The target is Protein RibT, shown here as a sequence that may be one domain of it: MLIRYKKSYEKIAMGLLSFVPSEKEIKVLLQTIRKYEEDEKWQLFLWKNGDDIIGVVGIHFKNDHEAEIEHISVNPSYRAQGVGRAIILALGTALGEDVRVVPSAAIKSYFENCFREEEKETKD

The starting antibody, as heavy and light variable domains, each numbered sequentially along its chain: VH: QVQLQQSGAELSKPGASVKMSCKASGYTFKLSYMHWIKQRPGQGLEWIGYIFPALGIIEYNQNFKDKATLTADKSSSTAYMELSSLTSEDSAVYYCAREYKDRLYWGQGTTLTVSS VL: DIQLTQSPSSLAVSAGDNVTMSCKSSQSLLSDYSKRNMLAWYQQKPGQSPKLLIYWASNRESGVPDRFTGSGSGTDFTLTISRVQVEDLAIYYCHQTWDPPTFGGGTKLEIK

Predicted starting complex, target first:
């Protein structure tokens, strides 16, 4: 489930964000965290699974009707279990029909892979 | 200008429930955490919980988890707190407060009196 | 949970005096990465809601007189009021913004 990013989670959040290719350098990563802390249109959330924090998602509220995913990362040990898809669906459900959730250019491939159509319709 | 307008004073009986409101203006309501704080007469400040209206993210102080229910209506920019199973210990002033960059900006408070 | 201990619980001074009050935290409030102390000071005058004075331990909120000064880091924090005025009669609370947020017990300032 989605929870608030807080300063007490800095280490975990930075660890998860460091898997995003643009965020591998510590200086860049610190600038990213500060942006999420200082600009109310930039919001960072964590994905909690039981007692474990296994994902991070950062969004930019472009306007009243559009939320852009700027960062998303899942702990490598939990990959291929639909966690990325679950995060994106939870955002959509929580924001409602009035707000469109869209990928940034940097995460567009990741976003599309989360919703790749299954090939179970091959009998036709 | 930022304003938080809380609902009027409440007089209630033990065992009842009450729902109070906090109407926000002058900022983007859905993109700020709204806190609720209790202050009993002559006592200090006690954090109840917060809500992030855009995503419905809610956290409660453990002592209030079975007492308080936080909701928000984004279309009216109004936060709500419902207190259930009222006792005399619930008699207090209740504040809503908007969080902005580790700072709280407070409403005027709603006084609740619970009497038999 | 982080406990905040304020001292003294009350004090009475004459107008024009300088006063100092303490807030001690059970854990460090310093963020390792941002280098900010997650502590604020609020003033509550009789019959009013709390008003922000100081955030991040030492940053004065806009419109707050410069006679109010916050200092300290880590676990030990101080609010100083220079040349106290009659309108400074209030209870002063410290507040930490880690999770869960908590308040100190308050320091009541009275003017003789």
């Amino acid at each position: 489930m989605l929870i608030r990013y807080k300063k007490s989670y800095e280490k975990i959040a930075m660890g998860l964000l460091s898997f995003v290719p643009s965020e591998k350098e510590i200086k860049v990563l610190l600038q990213t965290i500060r942006k999420y802390e200082e600009d109310e249109k930039w919001q960072l959330f964590l994905w909690k699974n039981g007692d474990d924090i296994i994902g991070v998602v950062g969004i930019h509220f472009k306007n009243d009707h559009e939320a852009e995913i700027e960062h998303i990362s899942v702990n490598p040990s939990y990959r291929a279990q639909g966690v990325g898809r679950a995060i994106i669906l939870a955002l959509g459900t929580a924001l409602g029909e009035d707000v469109r959730v869209v990928p940034s250019a940097a995460i567009k491939s990741y976003f599309e892979n989360c919703f790749r159509e299954e090939e179970k319709e091959t009998k036709d | 200008q930022v304003q938080l307008q809380q609902s009027g004073a409440e007089l209630s009986k033990p065992g009842a429930s009450v729902k109070m409101s906090c109407k926000a203006s002058g900022y983007t309501f859905k993109l700020s955490y709204m806190h609720w704080i209790k202050q009993r007469p002559g006592q200090g400040l006690e954090w109840i919980g917060y809500i992030f209206p855009a995503l419905g993210i809610i956290e409660y102080n453990q002592n209030f988890k079975d007492k308080a229910t936080l909701t928000a209506d984004k279309s009216s920019s109004t936060a709500y707190m419902e207190l259930s199973s009222l006792t005399s210990e619930d008699s207090a002033v209740y504040y809503c407060a908007r969080e902005y960059k580790d700072r709280l900006y407070w409403g005027q408070g709603t006084t609740l009196t619970v009497s038999s | 949970d982080i406990q905040l201990t304020q001292s003294p619980s009350s004090l009475a001074v004459s107008a024009g005096d300088n006063v100092t009050m303490s807030c001690k935290s059970s854990q460090s409030l310093l963020s390792d990465y941002s280098k900010r102390n997650m502590l604020a000071w609020y003033q509550q005058k009789p019959g009013q809601s709390p008003k922000l004075l100081i955030y991040w331990a030492s940053n004065r909120e806009s419109g707050v007189p410069d006679r109010f000064t916050g200092s300290g880091s880590g676990t030990d924090f101080t609010l100083t009021i220079s040349r106290v005025q009659v309108e400074d009669l209030a209870i002063y609370y410290c507040h930490q913004t880690w999770d869960p947020p908590t308040f100190g017990g308050g320091t009541k300032l009275e003017i003789k």

Every structure here, and every change in binding, is a computational model's prediction; none of it was observed in an experiment.

## Round 1: histidine at heavy 33

What happens to predicted binding if we go with histidine in place of heavy Tyr33? It gets weaker, so the parent stays as it is. This position sits in the first heavy CDR loop, and both side chains lie against the target's Arg4. The losses are next door: heavy Tyr50 no longer touches Arg4, and heavy Glu99 gives up its salt bridge with it. New contacts from heavy Ser32 to Glu40 and light Arg36 to Glu38 don't seem to compensate. Histidine can carry a positive charge, which may make it a poorer neighbor for an arginine.

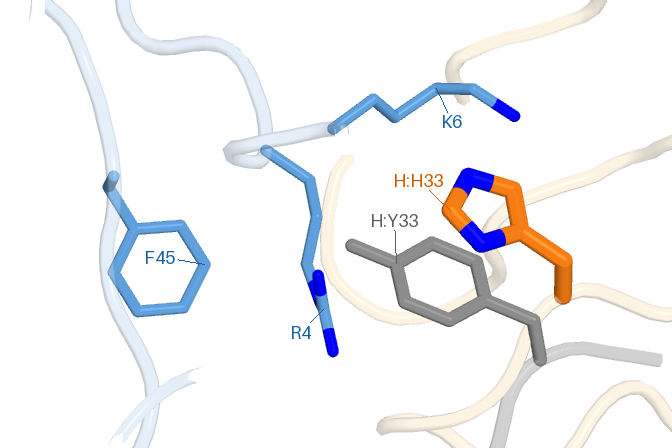
Heavy Tyr33 in gray and its histidine replacement in orange, with the target's Arg4, Lys6 and Phe45 in blue. Throughout, dashed lines are the polar contacts of just the one model drawn; the description keeps to bonds found in a majority of the models.

## Round 2: aspartate at heavy 57, glutamate at light 32

Should aspartate in place of heavy Ile57, together with glutamate in place of light Asp32, go into the affinity-maturation round? Yes; the pair is predicted to boost binding, and both substitutions join the parent. In the second heavy CDR loop, Ile57 rests on the target's Phe45, while Asp57 makes only slight contact with Ile3, Arg4 and Lys6. Light 32, in the first light loop, grazes Glu10 either way. Elsewhere, heavy Lys30 gains a salt bridge with Asp98, though heavy Tyr50 loses Arg4 and heavy Leu55 loses Leu95. A negative charge near Arg4 and Lys6 may help, but the two substitutions can't be separated here.

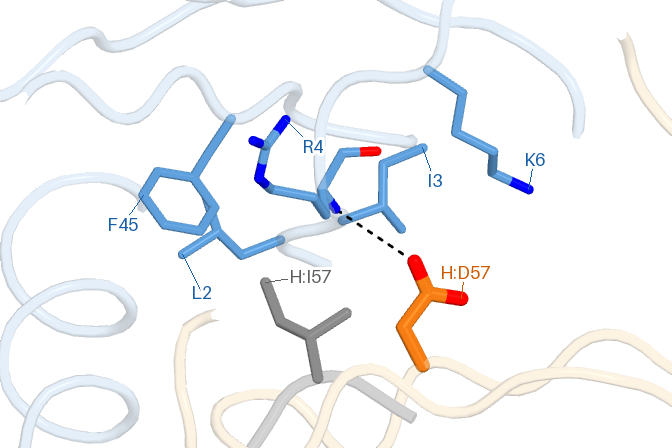
Aspartate in place of heavy Ile57, near the target's Leu2, Ile3, Arg4, Lys6 and Phe45.

## Round 3: arginine at heavy 101, phenylalanine at light 98, asparagine at light 100

Does the variant with arginine in place of heavy Lys101, phenylalanine in place of light Trp98 and asparagine in place of light Pro100 still hold onto the target as well as before? Yes, and far better, according to the model. All three are carried forward. In the third heavy loop, Arg101 keeps its contact with the target's Glu38 and adds a salt bridge. In the third light loop, Phe98 still covers Lys7 and Ser8, now with backbone-to-backbone hydrogen bonds as well. Asn100 hydrogen-bonds to Lys6, where proline had no steady contact; its polar side chain probably makes that possible. The whole binding arrangement also shifts, so the credit can't be divided.

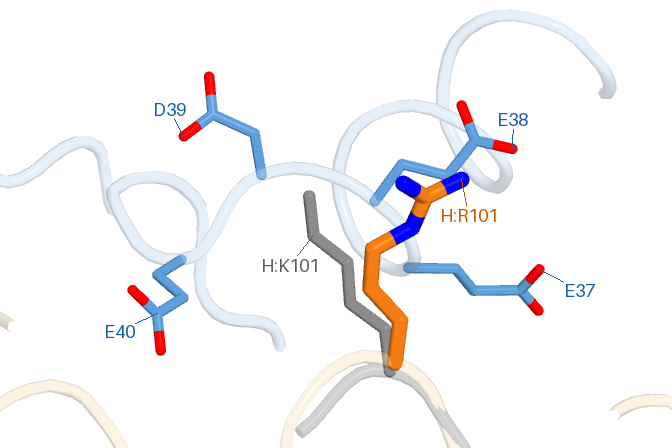
Arginine in place of heavy Lys101, near the target's Glu37, Glu38, Asp39 and Glu40.

## Round 4: tyrosine at heavy 101

What happens to binding if we go with tyrosine in place of heavy Arg101? It is predicted to get much weaker, and the parent keeps its arginine. Arg101 pairs with the target's Glu38. Tyr101 leaves that partner and finds plenty of others: it touches Arg4, Tyr36 and Glu37, and hydrogen-bonds to Arg4 and to the backbone of Tyr36 and Trp42. The binding arrangement shifts too, and heavy Leu31 comes away from Glu40 and Lys41. The likely problem is charge, since a neutral tyrosine can't balance Glu38. A longer list of contacts is no guarantee of a better interface.

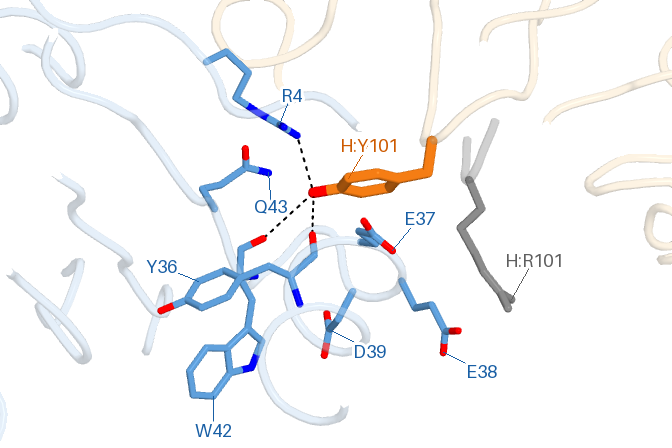
Tyrosine in place of heavy Arg101, with the target's Arg4, Tyr36, Glu37, Glu38, Asp39, Trp42 and Gln43.

## Round 5: tyrosine at heavy 55

Should tyrosine in place of heavy Leu55 go into the affinity-maturation round? No; it is predicted to undermine binding, so the parent is unchanged. Leu55, in the second heavy loop, nestles against the target's Phe45, Ala94 and Leu95. Tyr55 keeps Phe45 and Ala94, swaps Leu95 for Leu2, and coincides with the loss of two salt bridges elsewhere: heavy Arg101 with Glu38, and light Asp99 with Lys6. A compact, greasy side chain probably suits this greasy patch better than a larger one with a polar hydroxyl.

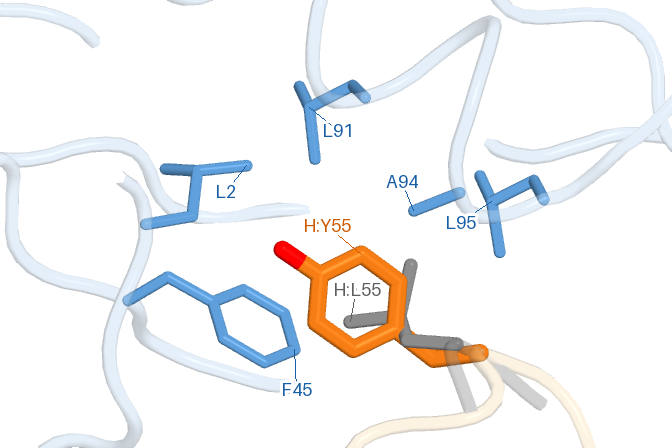
Tyrosine in place of heavy Leu55, near the target's Leu2, Phe45, Leu91, Ala94 and Leu95.

## Round 6: phenylalanine at heavy 33, arginine at heavy 59 and light 33

Does the variant with phenylalanine in place of heavy Tyr33, arginine in place of heavy Glu59 and arginine in place of light Tyr33 still hold onto the target as well as before? No, it is predicted to hold on far less well, and none of the three is kept. Heavy Phe33 still touches the target's Arg4 and adds Lys6. Light Arg33 stays on Glu10, Met14 and Leu30 but loses Lys11. Heavy Glu59 gives up a salt bridge with Lys6, and its arginine replacement hydrogen-bonds to Tyr9 instead. Putting a positive charge where a negative one faced a lysine is a plausible cause, but the arrangement shifts and the trio can't be untangled.

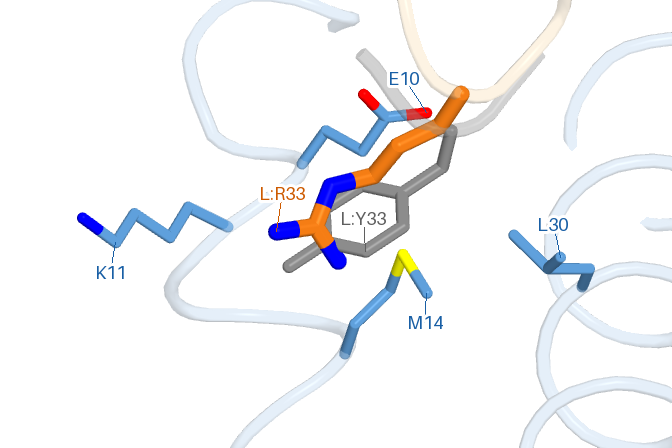
Arginine in place of light Tyr33, near the target's Glu10, Lys11, Met14 and Leu30.

## Round 7: isoleucine at heavy 57

What happens to binding if we go with isoleucine in place of heavy Asp57? It improves, the model predicts, and isoleucine joins the parent. This brings back the starting residue at 57, while light Glu32 stays. Asp57 only grazes the target's Arg4 and Phe45; Ile57 settles firmly on Phe45. Heavy Leu55 also reaches Leu91, and light Ser31 touches Lys7, at the cost of a hydrogen bond from heavy Lys30 to the backbone of Asp64. A greasy side chain is probably the better match for Phe45, at least in this binding arrangement.

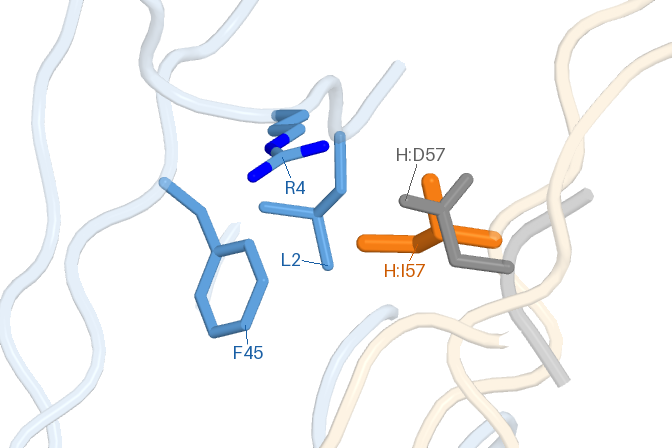
Isoleucine in place of heavy Asp57, near the target's Leu2, Arg4 and Phe45.

## Round 8: isoleucine at heavy 30, lysine at heavy 101, aspartate at light 32

Should isoleucine in place of heavy Lys30, lysine in place of heavy Arg101 and aspartate in place of light Glu32 go into the affinity-maturation round? Optional; predicted binding is about the same, and the parent stays. Lys30 has only slight contact with the target's Asp64 and Val99, and Ile30 has none that lasts. Lys101 trades the salt bridge with Glu38 for a hydrogen bond to that residue's backbone. Light Asp32 keeps the backbone hydrogen bond to Glu10. Lysine retains the positive charge beside Glu38, which may be why the change at 101 is tolerated.

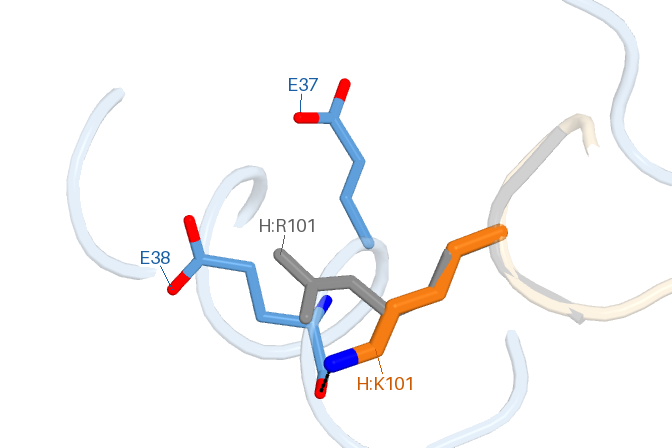
Lysine in place of heavy Arg101, near the target's Glu37 and Glu38.

## Round 9: lysine at heavy 98, tryptophan at light 36

Does the variant with lysine in place of heavy Arg98 and tryptophan in place of light Arg36 still hold onto the target as well as before? Yes, just as well by prediction, though with no gain the parent carries on. Heavy Lys98 preserves the salt bridge with the target's Glu40, as expected when one positive charge replaces another. Light Trp36 makes no steady contact, giving up a salt bridge with Glu38. Arg36 also sits close to Arg34, a like charge, so losing it may cost little.

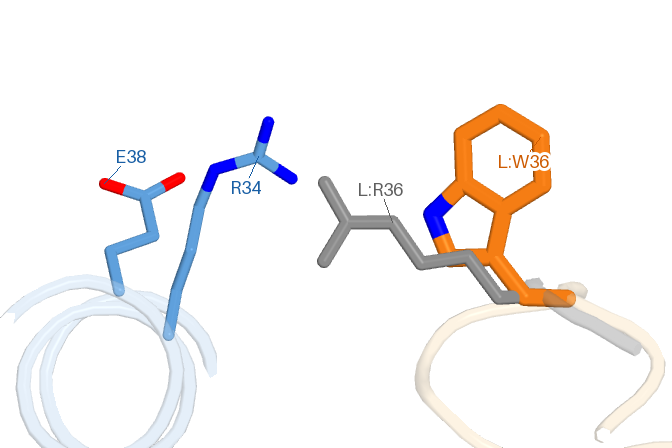
Tryptophan in place of light Arg36, near the target's Arg34 and Glu38.

## Round 10: glutamine at light 33

What happens to binding if we go with glutamine in place of light Tyr33? Nothing much; it is predicted to stay roughly unchanged, and the parent keeps tyrosine. In the first light loop, Tyr33 lies across the target's Glu10, Lys11, Met14 and Leu30. Gln33 keeps all but Lys11. Light Glu32 and Ser34 each lose a backbone hydrogen bond, to Glu10 and Arg34, without a visible penalty. This patch mixes charged and greasy residues, so it may accept more than one kind of side chain.

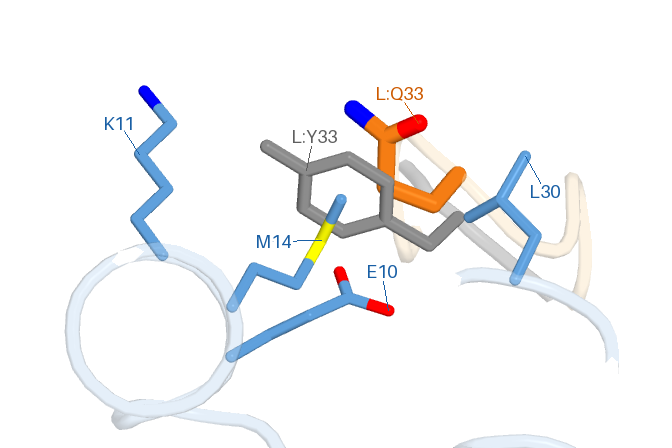
Glutamine in place of light Tyr33, near the target's Glu10, Lys11, Met14 and Leu30.

## Round 11: asparagine at heavy 100, aspartate at light 98

Should asparagine in place of heavy Tyr100 and aspartate in place of light Phe98 go into the affinity-maturation round? No; together they are predicted to undermine binding, and the parent stands. Heavy Tyr100 only grazes the target's Glu40, and Asn100 has no steady contact. Light Phe98 covers Lys7 and Ser8, with backbone hydrogen bonds to both; Asp98 holds only Ser8. Heavy Arg101 also drops its salt bridge with Glu38. Losing the broad aromatic surface at light 98 looks the likelier cause, but the pair was not split.

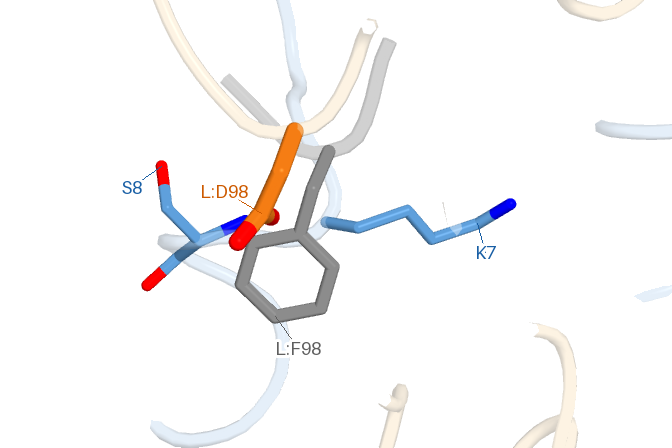
Aspartate in place of light Phe98, near the target's Lys7 and Ser8.

## Round 12: glutamine at light 32

Does the variant with glutamine in place of light Glu32 still hold onto the target as well as before? Yes, just as well, the model suggests, and the parent is left alone. Position 32 meets the target's Glu10 through its backbone, and that hydrogen bond survives. Light Ser34 loses its own to Arg34. Since the backbone does the work here, the side chain's charge probably matters little.

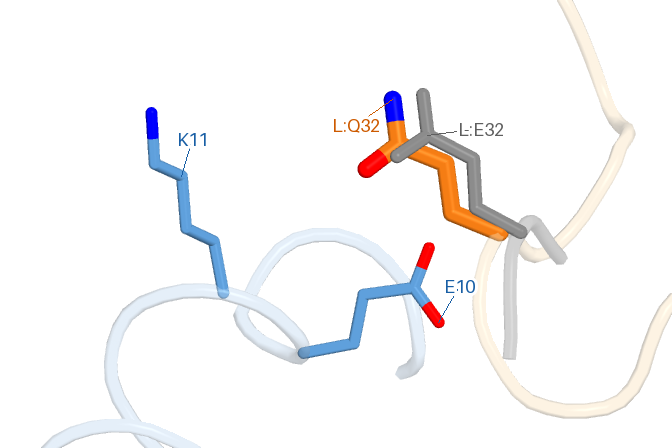
Glutamine in place of light Glu32, near the target's Glu10 and Lys11.

## Round 13: phenylalanine at heavy 31, lysine at heavy 50, glycine at heavy 101

What happens to binding if we go with phenylalanine in place of heavy Leu31, lysine in place of heavy Tyr50 and glycine in place of heavy Arg101? It is predicted to get much weaker, and all three are dropped. Phe31 stays on the target's Phe61 but loses Lys41 and a backbone hydrogen bond to Gln43. Lys50 no longer touches Arg4, perhaps because like charges repel. Gly101 has no side chain to meet Glu38. Any of these could contribute, and the round doesn't say how much.

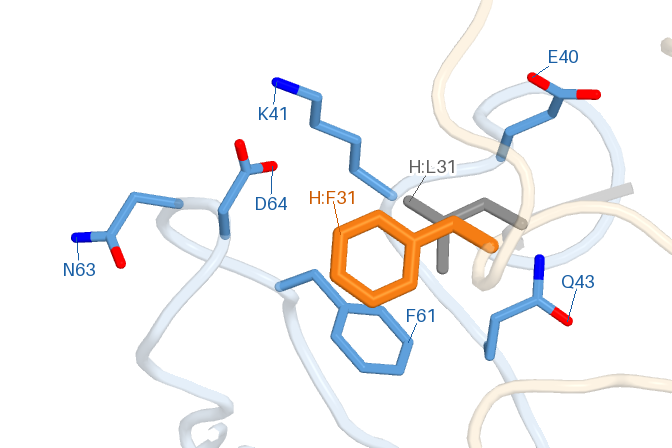
Phenylalanine in place of heavy Leu31, near the target's Glu40, Lys41, Gln43, Phe61, Asn63 and Asp64.

## Round 14: valine at heavy 28

Should valine in place of heavy Thr28 go into the affinity-maturation round? Optional; predicted binding seems unaffected, so the parent keeps threonine. Thr28, in the first heavy loop, hydrogen-bonds to the target's Glu40. Valine, which has no polar group on its side chain, makes no steady contact. That hydrogen bond apparently adds little, perhaps because heavy Arg98 already pairs with Glu40.

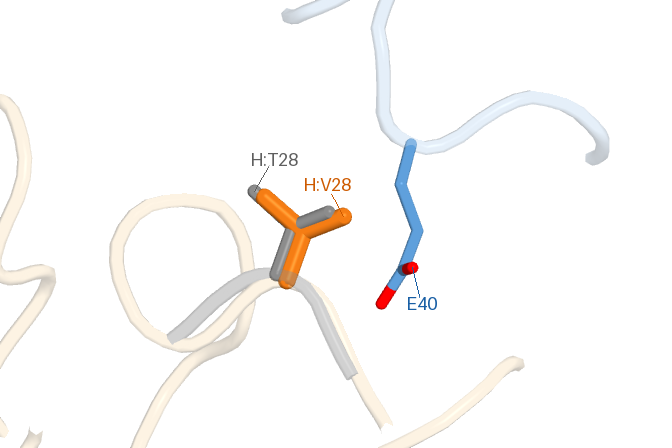
Valine in place of heavy Thr28, near the target's Glu40.

## Round 15: leucine at light 33

Does the variant with leucine in place of light Tyr33 still hold onto the target as well as before? Yes, about as well by prediction, and the parent remains. Leu33 keeps the target's Glu10, Met14 and Leu30, and swaps Lys11 for Ile33. Light Ser34 loses its backbone hydrogen bond to Arg34, and light Arg36 its contact with the same residue. A greasy side chain can still cover Met14 and Leu30, which may be enough.

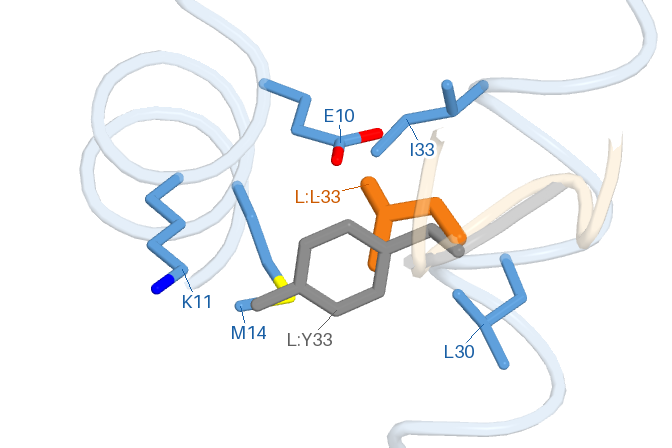
Leucine in place of light Tyr33, near the target's Glu10, Lys11, Met14, Leu30 and Ile33.

## Round 16: histidine at heavy 28, glutamine at light 32

What happens to binding if we go with histidine in place of heavy Thr28 and glutamine in place of light Glu32? Again it is predicted to be roughly unchanged, and the parent holds. His28 keeps the hydrogen bond to the target's Glu40, and Gln32 keeps its backbone hydrogen bond to Glu10. Heavy Lys30 gains a salt bridge with Asp64, while light Tyr33 loses Lys11. Both substituted positions keep their main contact, which fits the flat result.

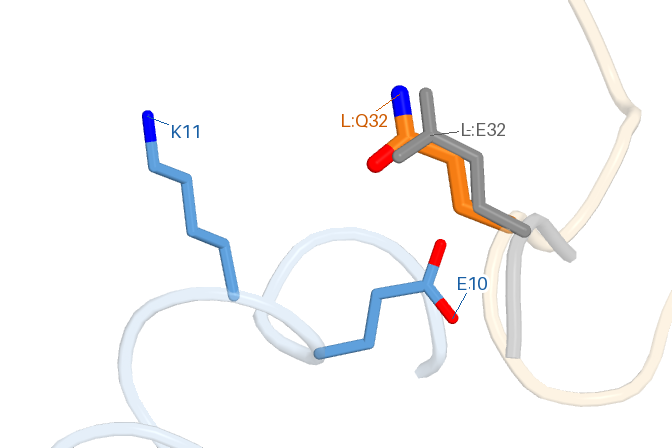
Glutamine in place of light Glu32, near the target's Glu10 and Lys11.

## Round 17: methionine at heavy 57, asparagine at light 31, lysine at light 33

Should methionine in place of heavy Ile57, asparagine in place of light Ser31 and lysine in place of light Tyr33 go into the affinity-maturation round? Optional; predicted binding barely moves, and the parent stays. Met57 keeps the target's Phe45 and adds Leu2, Ile3 and Arg4. Asn31 keeps its hydrogen bond to Glu10 but leaves Lys7. Lys33 stays on Glu10, Met14 and Leu30. Methionine is greasy like isoleucine, so its fit against Phe45 is unsurprising.

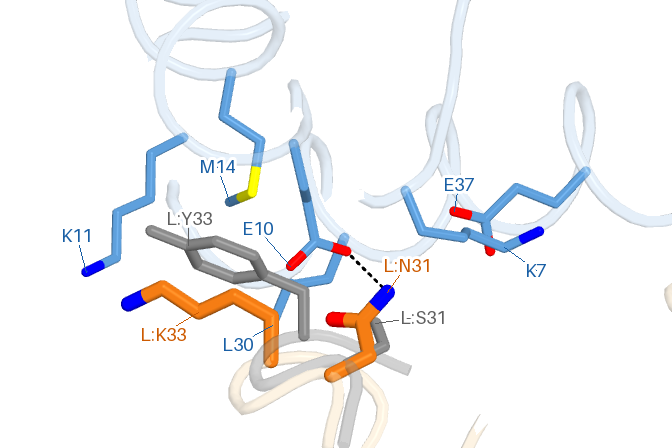
Lysine in place of light Tyr33 and asparagine in place of light Ser31, near the target's Lys7, Glu10, Lys11, Met14, Leu30 and Glu37.

## What this target wants from a binder

The best design overall is the variant from round 7, predicted to bind far better than the start. It differs from the starting antibody by heavy Arg101 and light Glu32, Phe98 and Asn100: VH: QVQLQQSGAELSKPGASVKMSCKASGYTFKLSYMHWIKQRPGQGLEWIGYIFPALGIIEYNQNFKDKATLTADKSSSTAYMELSSLTSEDSAVYYCAREYRDRLYWGQGTTLTVSS VL: DIQLTQSPSSLAVSAGDNVTMSCKSSQSLLSEYSKRNMLAWYQQKPGQSPKLLIYWASNRESGVPDRFTGSGSGTDFTLTISRVQVEDLAIYYCHQTFDNPTFGGGTKLEIK

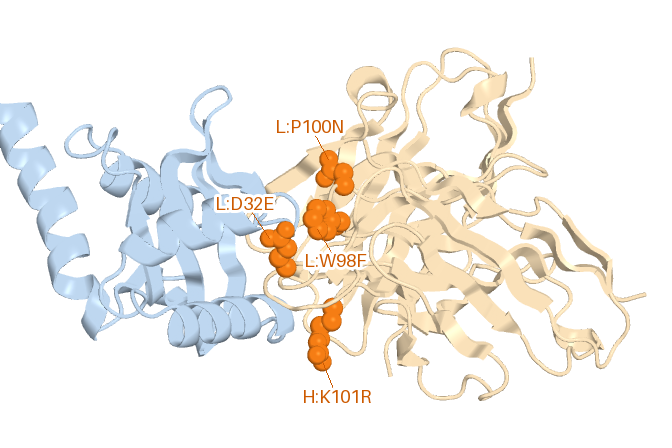
The whole final complex, with the target in pale blue, the binder in pale orange, and the side chains that differ from the start as orange spheres.

The predictions favor greasy side chains in the second heavy loop, facing the target's Phe45, Leu91, Ala94 and Leu95. Leucine beats tyrosine at heavy 55. At 57, isoleucine beats aspartate head to head, although aspartate first arrived in a pair that improved.

They also favor a positive charge at heavy 101, beside Glu38. Tyrosine there is much worse on its own, and glycine belongs to a trio that fails badly, while lysine sits in a trio that changes little. At heavy 98, facing Glu40, lysine seems to serve as well as arginine.

Around Arg4 and Lys6, tyrosine is preferred to histidine at heavy 33. Acidic residues at heavy 59 and 99 suit these positive partners, though 59 was changed only within a losing trio and 99 never was. At light 98, an aromatic side chain over Lys7 and Ser8 looks favorable, with asparagine at light 100 reaching Lys6; both rest on combined substitutions.

Other positions look forgiving. Light 33 accepts glutamine or leucine, light 32 accepts glutamine, and heavy 28 accepts valine. What to avoid is removing the charge at heavy 101, putting tyrosine at heavy 55, or judging a substitution by how many new contacts it makes.